Designing a minibinder for a DUF302 protein from Acidithiobacillus

This site on an Acidithiobacillus DUF302 domain-containing protein mixes aromatic and aliphatic side chains with arginines and polar backbone groups. The chemical problem is to cover oily surface while leaving polar groups either a partner or access to water.

Target sequence: MDNSLLAGLFHWYSPYDVAQTARQLEDALKVQGFTIFTHFDHSRAAQEVGYQMLPTEVLVFGNPKGGTPLMLAAPTLAIDLPSKILIRQDKNLTVEVFFNRRALK

Starting binder, 77 residues: MKSLKELLLEALEKLIKYAEKYEDDEKVKNNLDEAKEFYEEIKELEDEEVSEEDVIAFDIGELMIKIGIDKVKEDNQ

The predicted pose of the binder on its target:
Amino acid sequence: MDNSLLAGLFHWYSPYDVAQTARQLEDALKVQGFTIFTHFDHSRAAQEVGYQMLPTEVLVFGNPKGGTPLMLAAPTLAIDLPSKILIRQDKNLTVEVFFNRRALK
Amino acid sequence: MKSLKELLLEALEKLIKYAEKYEDDEKVKNNLDEAKEFYEEIKELEDEEVSEEDVIAFDIGELMIKIGIDKVKEDNQ
């Protein structure tokens, strides 16, 4: 994997499946005061159009108290907000969590 | 008053030391390695370059490490 493309992208490993990992992350984010705006189930969407895809979900979350002042100061930041977490299973059945900490840089 | 960078490095040090108790188990080892790499990356940043997104990355990593440790303890019962 190209390390220059990963400079801002952290990944973590989960011993649980994608669905359970996503629910645990949602619960933890809510406890920390974040809002879960939406989620995407990419493998479900792929199935609906005739493809098989290993479990893949994206959580979209943020905190308007922090995000709004940033966008008032620099309106174009809206393209990079809110924050997103990817939870996916790879071909080895390993469940990974990705977060791009450089999205706003 | 400590900067956000200093607070984050301190939190990472504590997390790493705790996780090292379980470093022989694959459910923890890979995440511990990621946390150590994260520590070195933050250490190289200037104070101004550390942001709320770095704190979110730490929070996610802390959760994933604790989940792995809980699973190790559960499997050893």

All structures and effects on binding here are computed estimates, untested by experiment. Each trial modifies the best design so far, called the reference, and its mutations are dropped unless stated otherwise. Mutated positions always belong to the binder, and the residues they touch belong to the target.

1. Problem: Glu53, in binder helix 3, rests against target Phe99, Arg101 and Leu104. How does Glu53His compare with the reference in affinity? Solution: It is predicted to match closely. Histidine only grazes Phe99, Asn100 and Arg101, suggesting that the glutamate's packing contributes little.

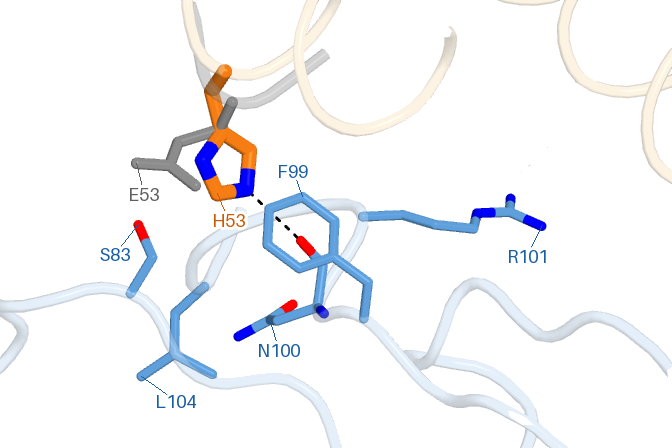
Glu53His near target Phe99, Asn100 and Arg101, with the old side chain gray, the new one orange and target residues blue. Throughout, dashed lines are the polar contacts of just the one model drawn; the description keeps to bonds found in a majority of the models.

2. Problem: Glu34 in helix 2 hydrogen-bonds to His11 and touches Trp12. In helix 3, Ile60 meets Ile85 and Phe99, and Ile67 meets Pro15, Tyr16 and Gln24. What do Glu34Arg, Ile60Thr and Ile67Val do to the strength of the complex? Solution: Nothing notable is predicted. Arginine bonds to the His11 backbone, threonine shifts to Trp12 and Leu25, and valine loses Gln24. Gains and losses may cancel.

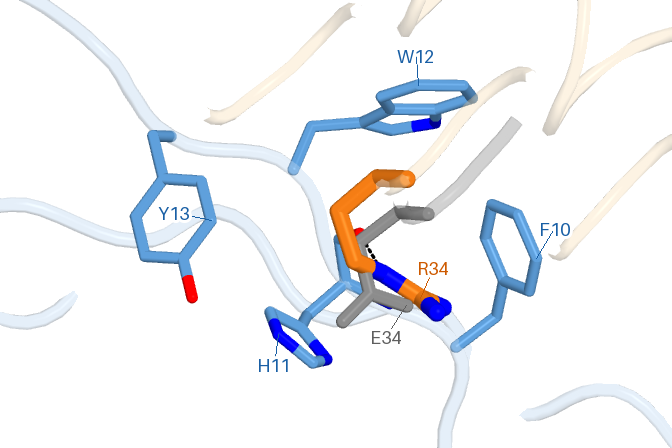
Glu34Arg beside target His11, Trp12 and Tyr13.

3. Problem: Ile67 lies against Pro15, Tyr16 and Gln24. How does Ile67Leu affect recognition of the target? Solution: Predicted recognition improves, and this becomes the reference. Leucine keeps the same partners, while binder Met64 gains target Thr21 and Leu25. Branching farther from the backbone may ease packing, and generally suits a helix.

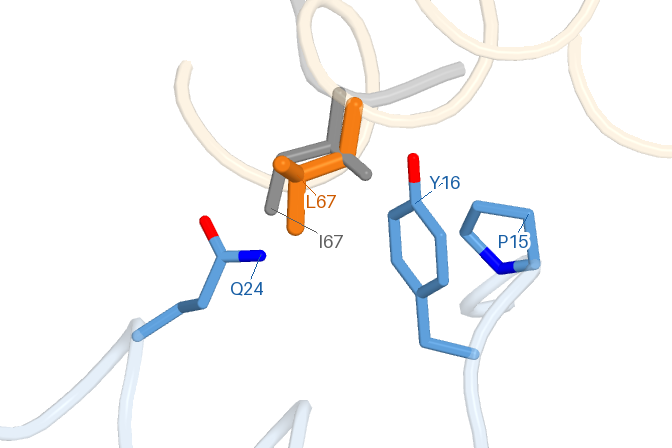
Ile67Leu beside target Pro15, Tyr16 and Gln24.

4. Problem: Met64 in helix 3 reaches Trp12, Ser14, Thr21, Leu25 and Val97. Is it true that Met64Ile would leave binding unaffected? Solution: Yes, essentially, in the prediction. Isoleucine retains only Trp12 and Val97, so hydrophobic contact with those two may suffice.

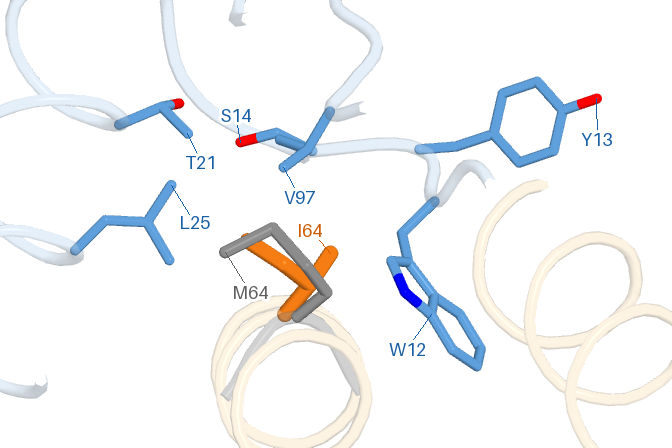
Met64Ile among target Trp12, Leu25 and Val97.

5. Problem: In helix 2, Asn30 touches Tyr13, while Asn31 contacts Trp12 and Tyr13 and hydrogen-bonds to the latter's backbone. Loop residue Leu45 has no steady partner. What happens to binding with Asn30Lys, Asn31Tyr and Leu45Phe? Solution: It is expected to fall sharply. Lysine keeps Tyr13 and phenylalanine brushes Arg101, but Tyr31 retains only Trp12. The lost backbone bond is a plausible cause, though not isolated here.

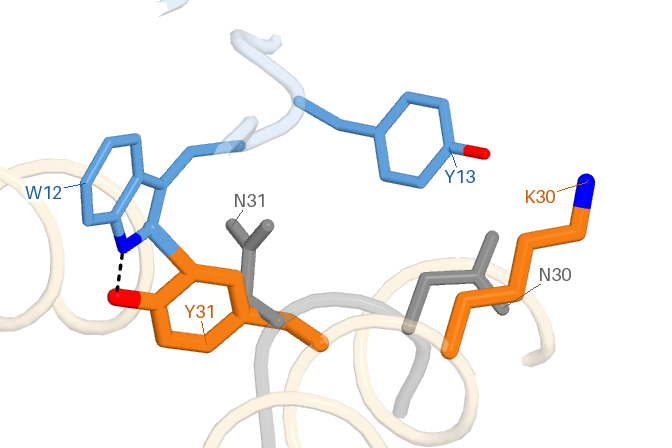
Asn31Tyr and Asn30Lys beside target Trp12 and Tyr13.

6. Problem: Asn30 touches Tyr13, while in helix 3 Leu63 touches Leu25 and Lys71 touches Pro15. Do Asn30Tyr, Leu63Tyr and Lys71His confer improved recognition? Solution: No; modelled recognition is about the same. Tyr30 bonds to His11, Tyr63 adds Gln24 and Ala28, and His71 adds Tyr16. Packing lost by binder Met64 and Leu67 may offset these additions.

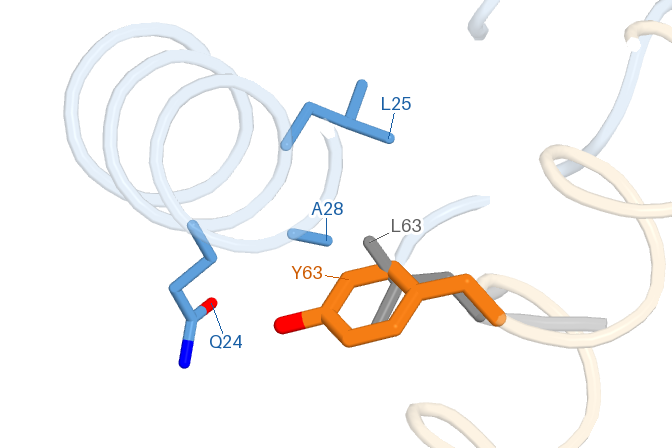
Leu63Tyr beside target Gln24, Leu25 and Ala28.

7. Problem: Asn31 sits against Trp12 and Tyr13, bonded to the Tyr13 backbone. How does Asn31Ser compare with the reference in affinity? Solution: Its predicted affinity falls short. The smaller serine preserves the hydrogen bond but loses the packing, which suggests that asparagine's value lies in supplying both.

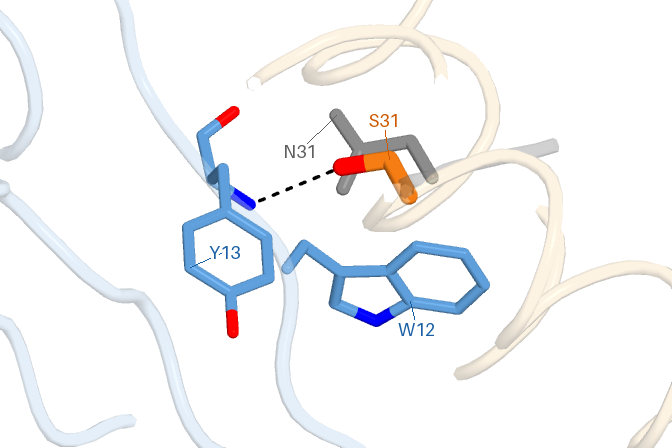
Asn31Ser beside target Trp12 and Tyr13.

8. Problem: Glu26 in helix 2 has no steady partner, Glu53 touches Arg101 and Leu104, and Met64 nestles among Trp12, Leu25, Val97 and their neighbours. What do Glu26Lys, Glu53Gln and Met64Asn do to the complex? Solution: They are predicted to weaken it. Lysine stays unengaged, glutamine keeps Arg101, and asparagine keeps only Trp12. A short polar group on this oily patch is the likeliest cost.

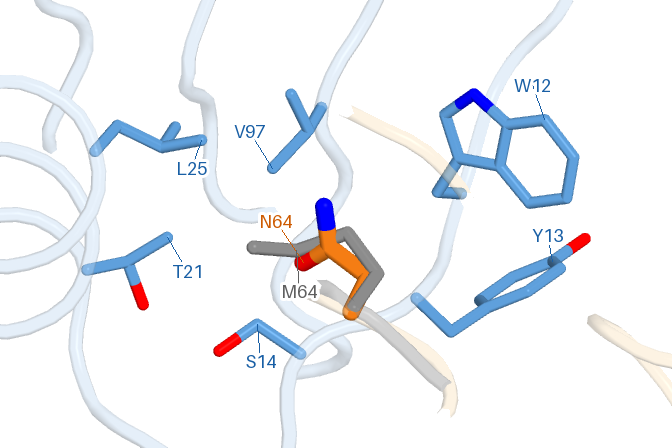
Met64Asn among target Trp12, Leu25 and Val97.

9. Problem: Asn30 touches Tyr13, Glu53 touches Arg101 and Leu104, and Asp70 in helix 3 makes no lasting contact. How do Asn30Ala, Glu53His and Asp70Gln affect recognition? Solution: Computed recognition improves greatly, and all three enter the reference. Alanine keeps Tyr13, histidine meets Phe99 and bonds to the Asn100 backbone, and glutamine bonds to Tyr16. Target Arg101 trades its salt bridge with binder Asp54 for bridges with Glu34 and Glu37. The new polar links probably help, but Glu53His alone changes little in trial 1, so credit stays with the set.

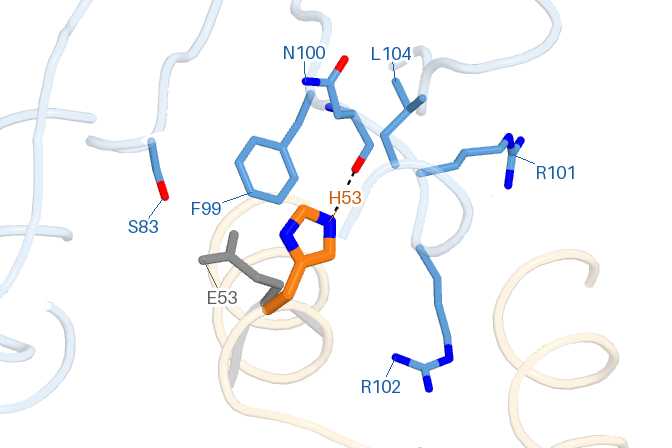
Glu53His near target Phe99, Asn100 and Arg101.

10. Problem: Ala35 in helix 2 touches Trp12; Ile60 meets Leu25, Ile85 and Phe99; Lys71 meets Pro15 and Tyr16. Would Ala35Trp, Ile60Val and Lys71Trp leave binding unaffected? Solution: No, predicted binding drops steeply. The binder docks differently, with Trp35 on Phe10, Val60 among Phe34, Phe61 and Phe99, and Trp71 reaching Trp12 and Val97. The original arrangement may be unable to accommodate the bulky rings.

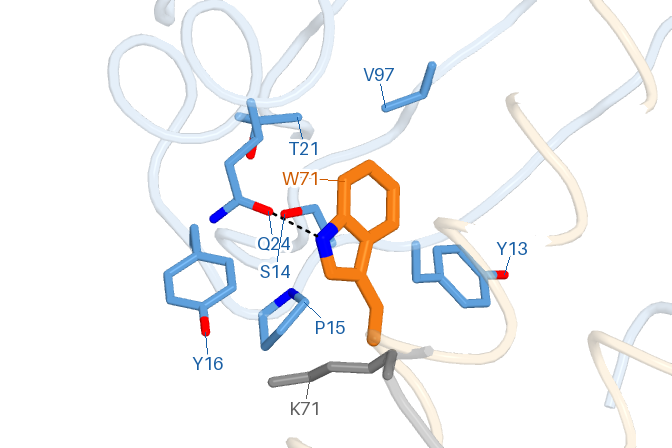
Lys71Trp near target Pro15, Tyr16 and Val97, with the old binder laid onto the new pose.

11. Problem: Lys71 lies along Pro15 and Tyr16 in a target loop. What happens to binding with Lys71Ile? Solution: It is expected to go down sharply. Isoleucine keeps both partners, although binder Glu34 loses its hold on His11 and binder Lys27 leaves Tyr13. The local contacts do not explain so large a loss.

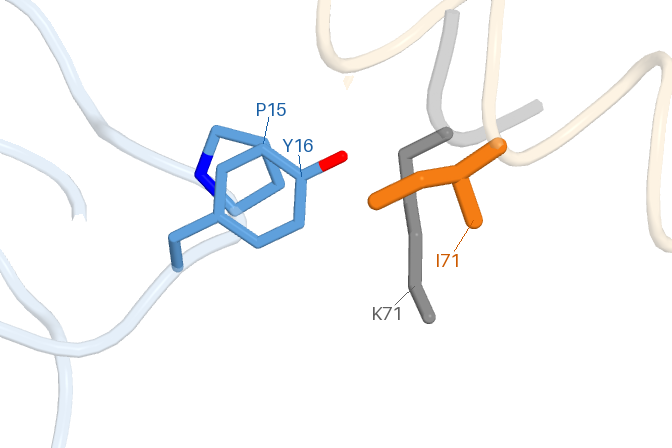
Lys71Ile beside target Pro15 and Tyr16.

12. Problem: Glu34 lies along Phe10, His11 and Trp12, bonding to the His11 backbone and pairing with Arg101. Leu63 touches Gln24 and Leu25, and Leu67 touches Pro15, Tyr16 and Gln24. Do Glu34Lys, Leu63Met and Leu67Lys improve recognition? Solution: No, modelled recognition worsens. Lys34 loses the backbone bond and salt bridge, methionine trades Gln24 for Ala28, and Lys67 loses Pro15. Reversing the charge near Arg101 may contribute.

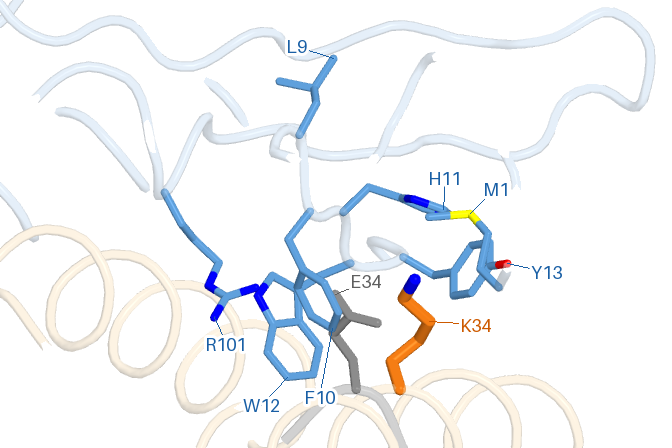
Glu34Lys near target His11, Trp12 and Arg101.

13. Problem: Ala35 touches Trp12, His53 engages Phe99 and Asn100, and Leu63 meets Gln24 and Leu25. How does a variant with Ala35Ile, His53Ala and Leu63Ile compare in affinity? Solution: It is predicted to match the reference closely. Ile35 keeps Trp12, Ala53 loses the Asn100 backbone bond, and Ile63 covers Leu25, Ala28 and Leu29. Either that bond is dispensable or the new packing compensates.

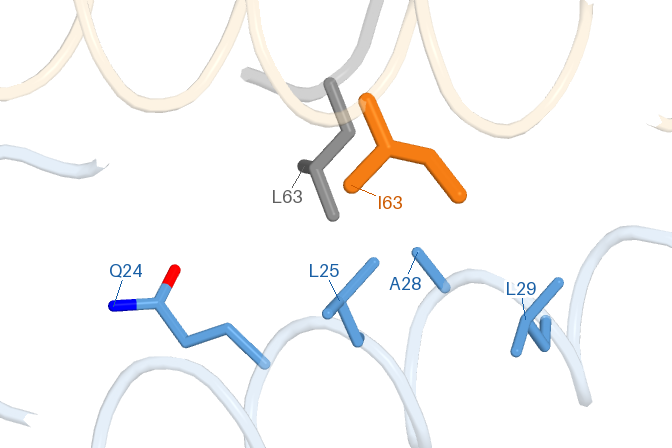
Leu63Ile beside target Leu25, Ala28 and Leu29.

14. Problem: Glu34 links His11 and Arg101, Phe38 in helix 2 touches Phe10, and Gln70 bonds to Tyr16. What do Glu34Arg, Phe38Trp and Gln70Glu do to the complex? Solution: They weaken it greatly in the prediction. Arginine bonds to His11 and Tyr13 and tryptophan keeps Phe10, but Glu70 disengages, and binder positions 34 and 37 lose their bridges to Arg101. Arg34 is tolerated in trial 2, before those bridges form, so its cost may depend on context.

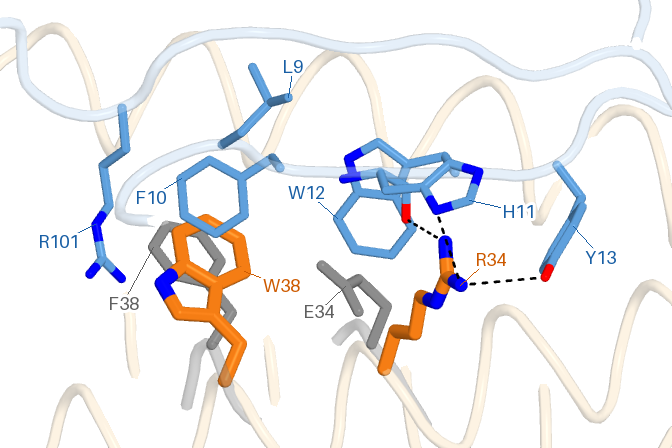
Glu34Arg and Phe38Trp near target Phe10, His11 and Arg101.

15. Problem: Ala35 touches Trp12, Leu45 touches Arg102, and Met64 meets Trp12, Thr21, Leu25 and Val97. How do Ala35Gln, Leu45Phe and Met64Glu affect recognition? Solution: Predicted recognition suffers badly. The binder shifts, Gln35 and Phe45 find no steady partner, and Glu64 moves to Phe10. The cost of burying a charge in the oily patch plausibly drives the shift.

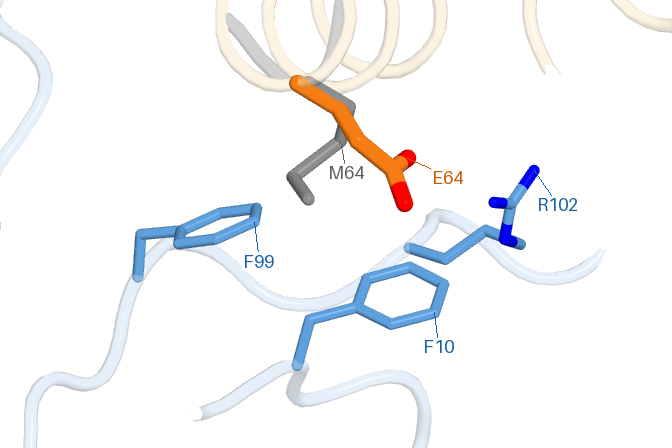
Met64Glu near target Phe10 and Phe99, with the old binder laid onto the new pose.

16. Problem: His53 engages Phe99 and Asn100, while Ile60 and Met64 together cover Trp12, Thr21, Leu25, Ile85, Val97 and Phe99. Would His53Ser, Ile60Lys and Met64Ser leave binding unaffected? Solution: No, computed binding drops heavily. The binder sits differently, with Ser53 unengaged, Lys60 against Arg101, and Ser64 skimming Phe99 and Arg101. Removing two hydrophobic anchors together is the probable reason.

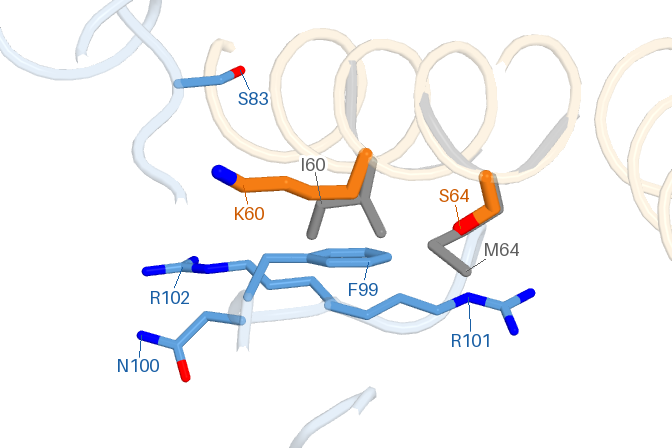
Ile60Lys and Met64Ser near target Phe99 and Arg101, with the old binder laid onto the new pose.

17. Problem: Glu34 links His11 and Arg101, loop residue Ser51 grazes Arg102, and Gly61 in helix 3 grazes Trp12. What happens to binding with Glu34Gln, Ser51Trp and Gly61Phe? Solution: It is expected to stay put. Glutamine keeps only the His11 backbone bond, tryptophan finds target Leu70, and phenylalanine meets Phe10 and Trp12. Added aromatic packing may balance the lost salt bridges from binder positions 34 and 37.

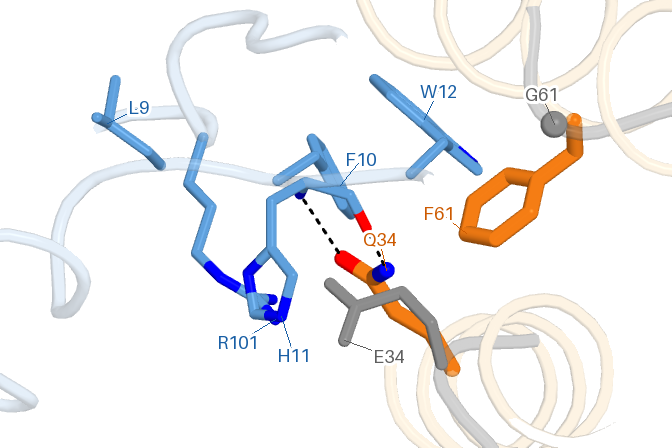
Glu34Gln and Gly61Phe near target Phe10, His11, Trp12 and Arg101.

18. Problem: In helix 3, Asp54 forms a salt bridge with Arg102, Asp59 touches Gln32, and Leu63 meets Gln24 and Leu25. Do Asp54Asn, Asp59Ile and Leu63Thr improve recognition? Solution: Yes, predicted recognition improves, and all three are kept. Asparagine gives up the bridge, isoleucine spans Ala28, Gln32 and Phe34, and threonine adds Ala28. Replacing a charge with a hydrocarbon beside Phe34 may help, though no mutation is tested alone.

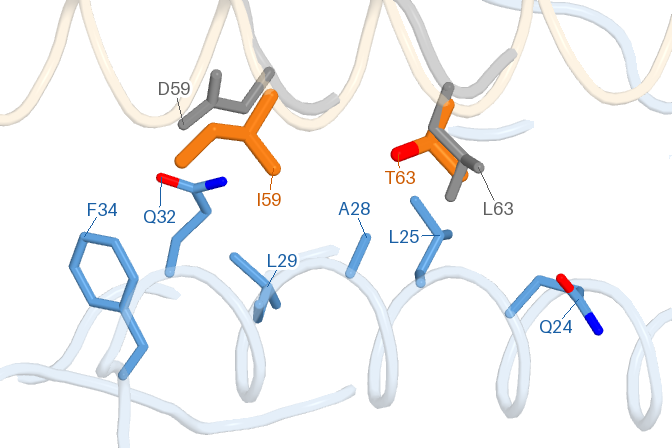
Leu63Thr and Asp59Ile beside target Leu25, Ala28, Gln32 and Phe34.

The best design comes from trial 18 and carries Asn30Ala, Glu53His, Asp54Asn, Asp59Ile, Leu63Thr, Ile67Leu and Asp70Gln. It is predicted to bind far better than the start, with a confidently modelled interface.

Final sequence: MKSLKELLLEALEKLIKYAEKYEDDEKVKANLDEAKEFYEEIKELEDEEVSEHNVIAFIIGETMIKLGIQKVKEDNQ

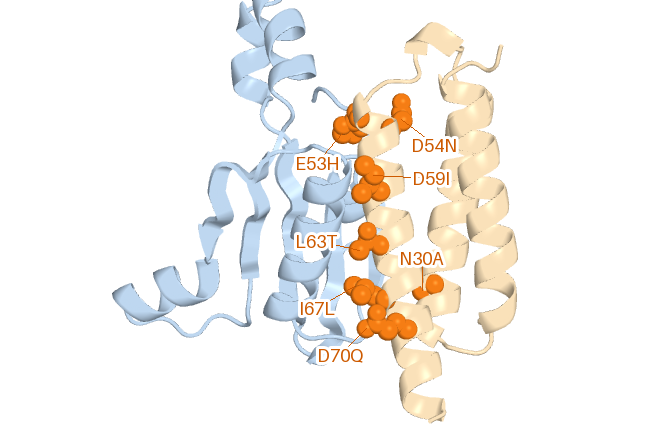
The final complex, with the target pale blue, the binder pale orange and side chains that differ from the start as orange spheres.

What does this target want from a binder? The predictions favor a hydrophobic face on helix 3, where Ile56, Ala57, Ile59, Ile60 and Met64 cover the target's nonpolar patch, including Trp12, Leu25, Phe34 and Phe99. Binder position 64 also accepts isoleucine, position 67 prefers leucine to isoleucine, and position 63 tolerates varied side chains.

Around that face, they favor well-placed polar groups on the binder: Asn31 for both packing and a bond to the Tyr13 backbone, acids at 34, 37 and 41 facing Arg101, and Gln70 and Lys71 beside Tyr16. His53 reaches the target backbone, though it and Glu34 can each be replaced in some combinations.

The predictions argue against serine at 31 and isoleucine at 71. With less certainty, since these mutations come in groups, they also discourage polar or charged replacements at 64, lysine at 60, tyrosine at 31, paired tryptophans at 35 and 71, and a positive charge at 34 once that position pairs with target Arg101.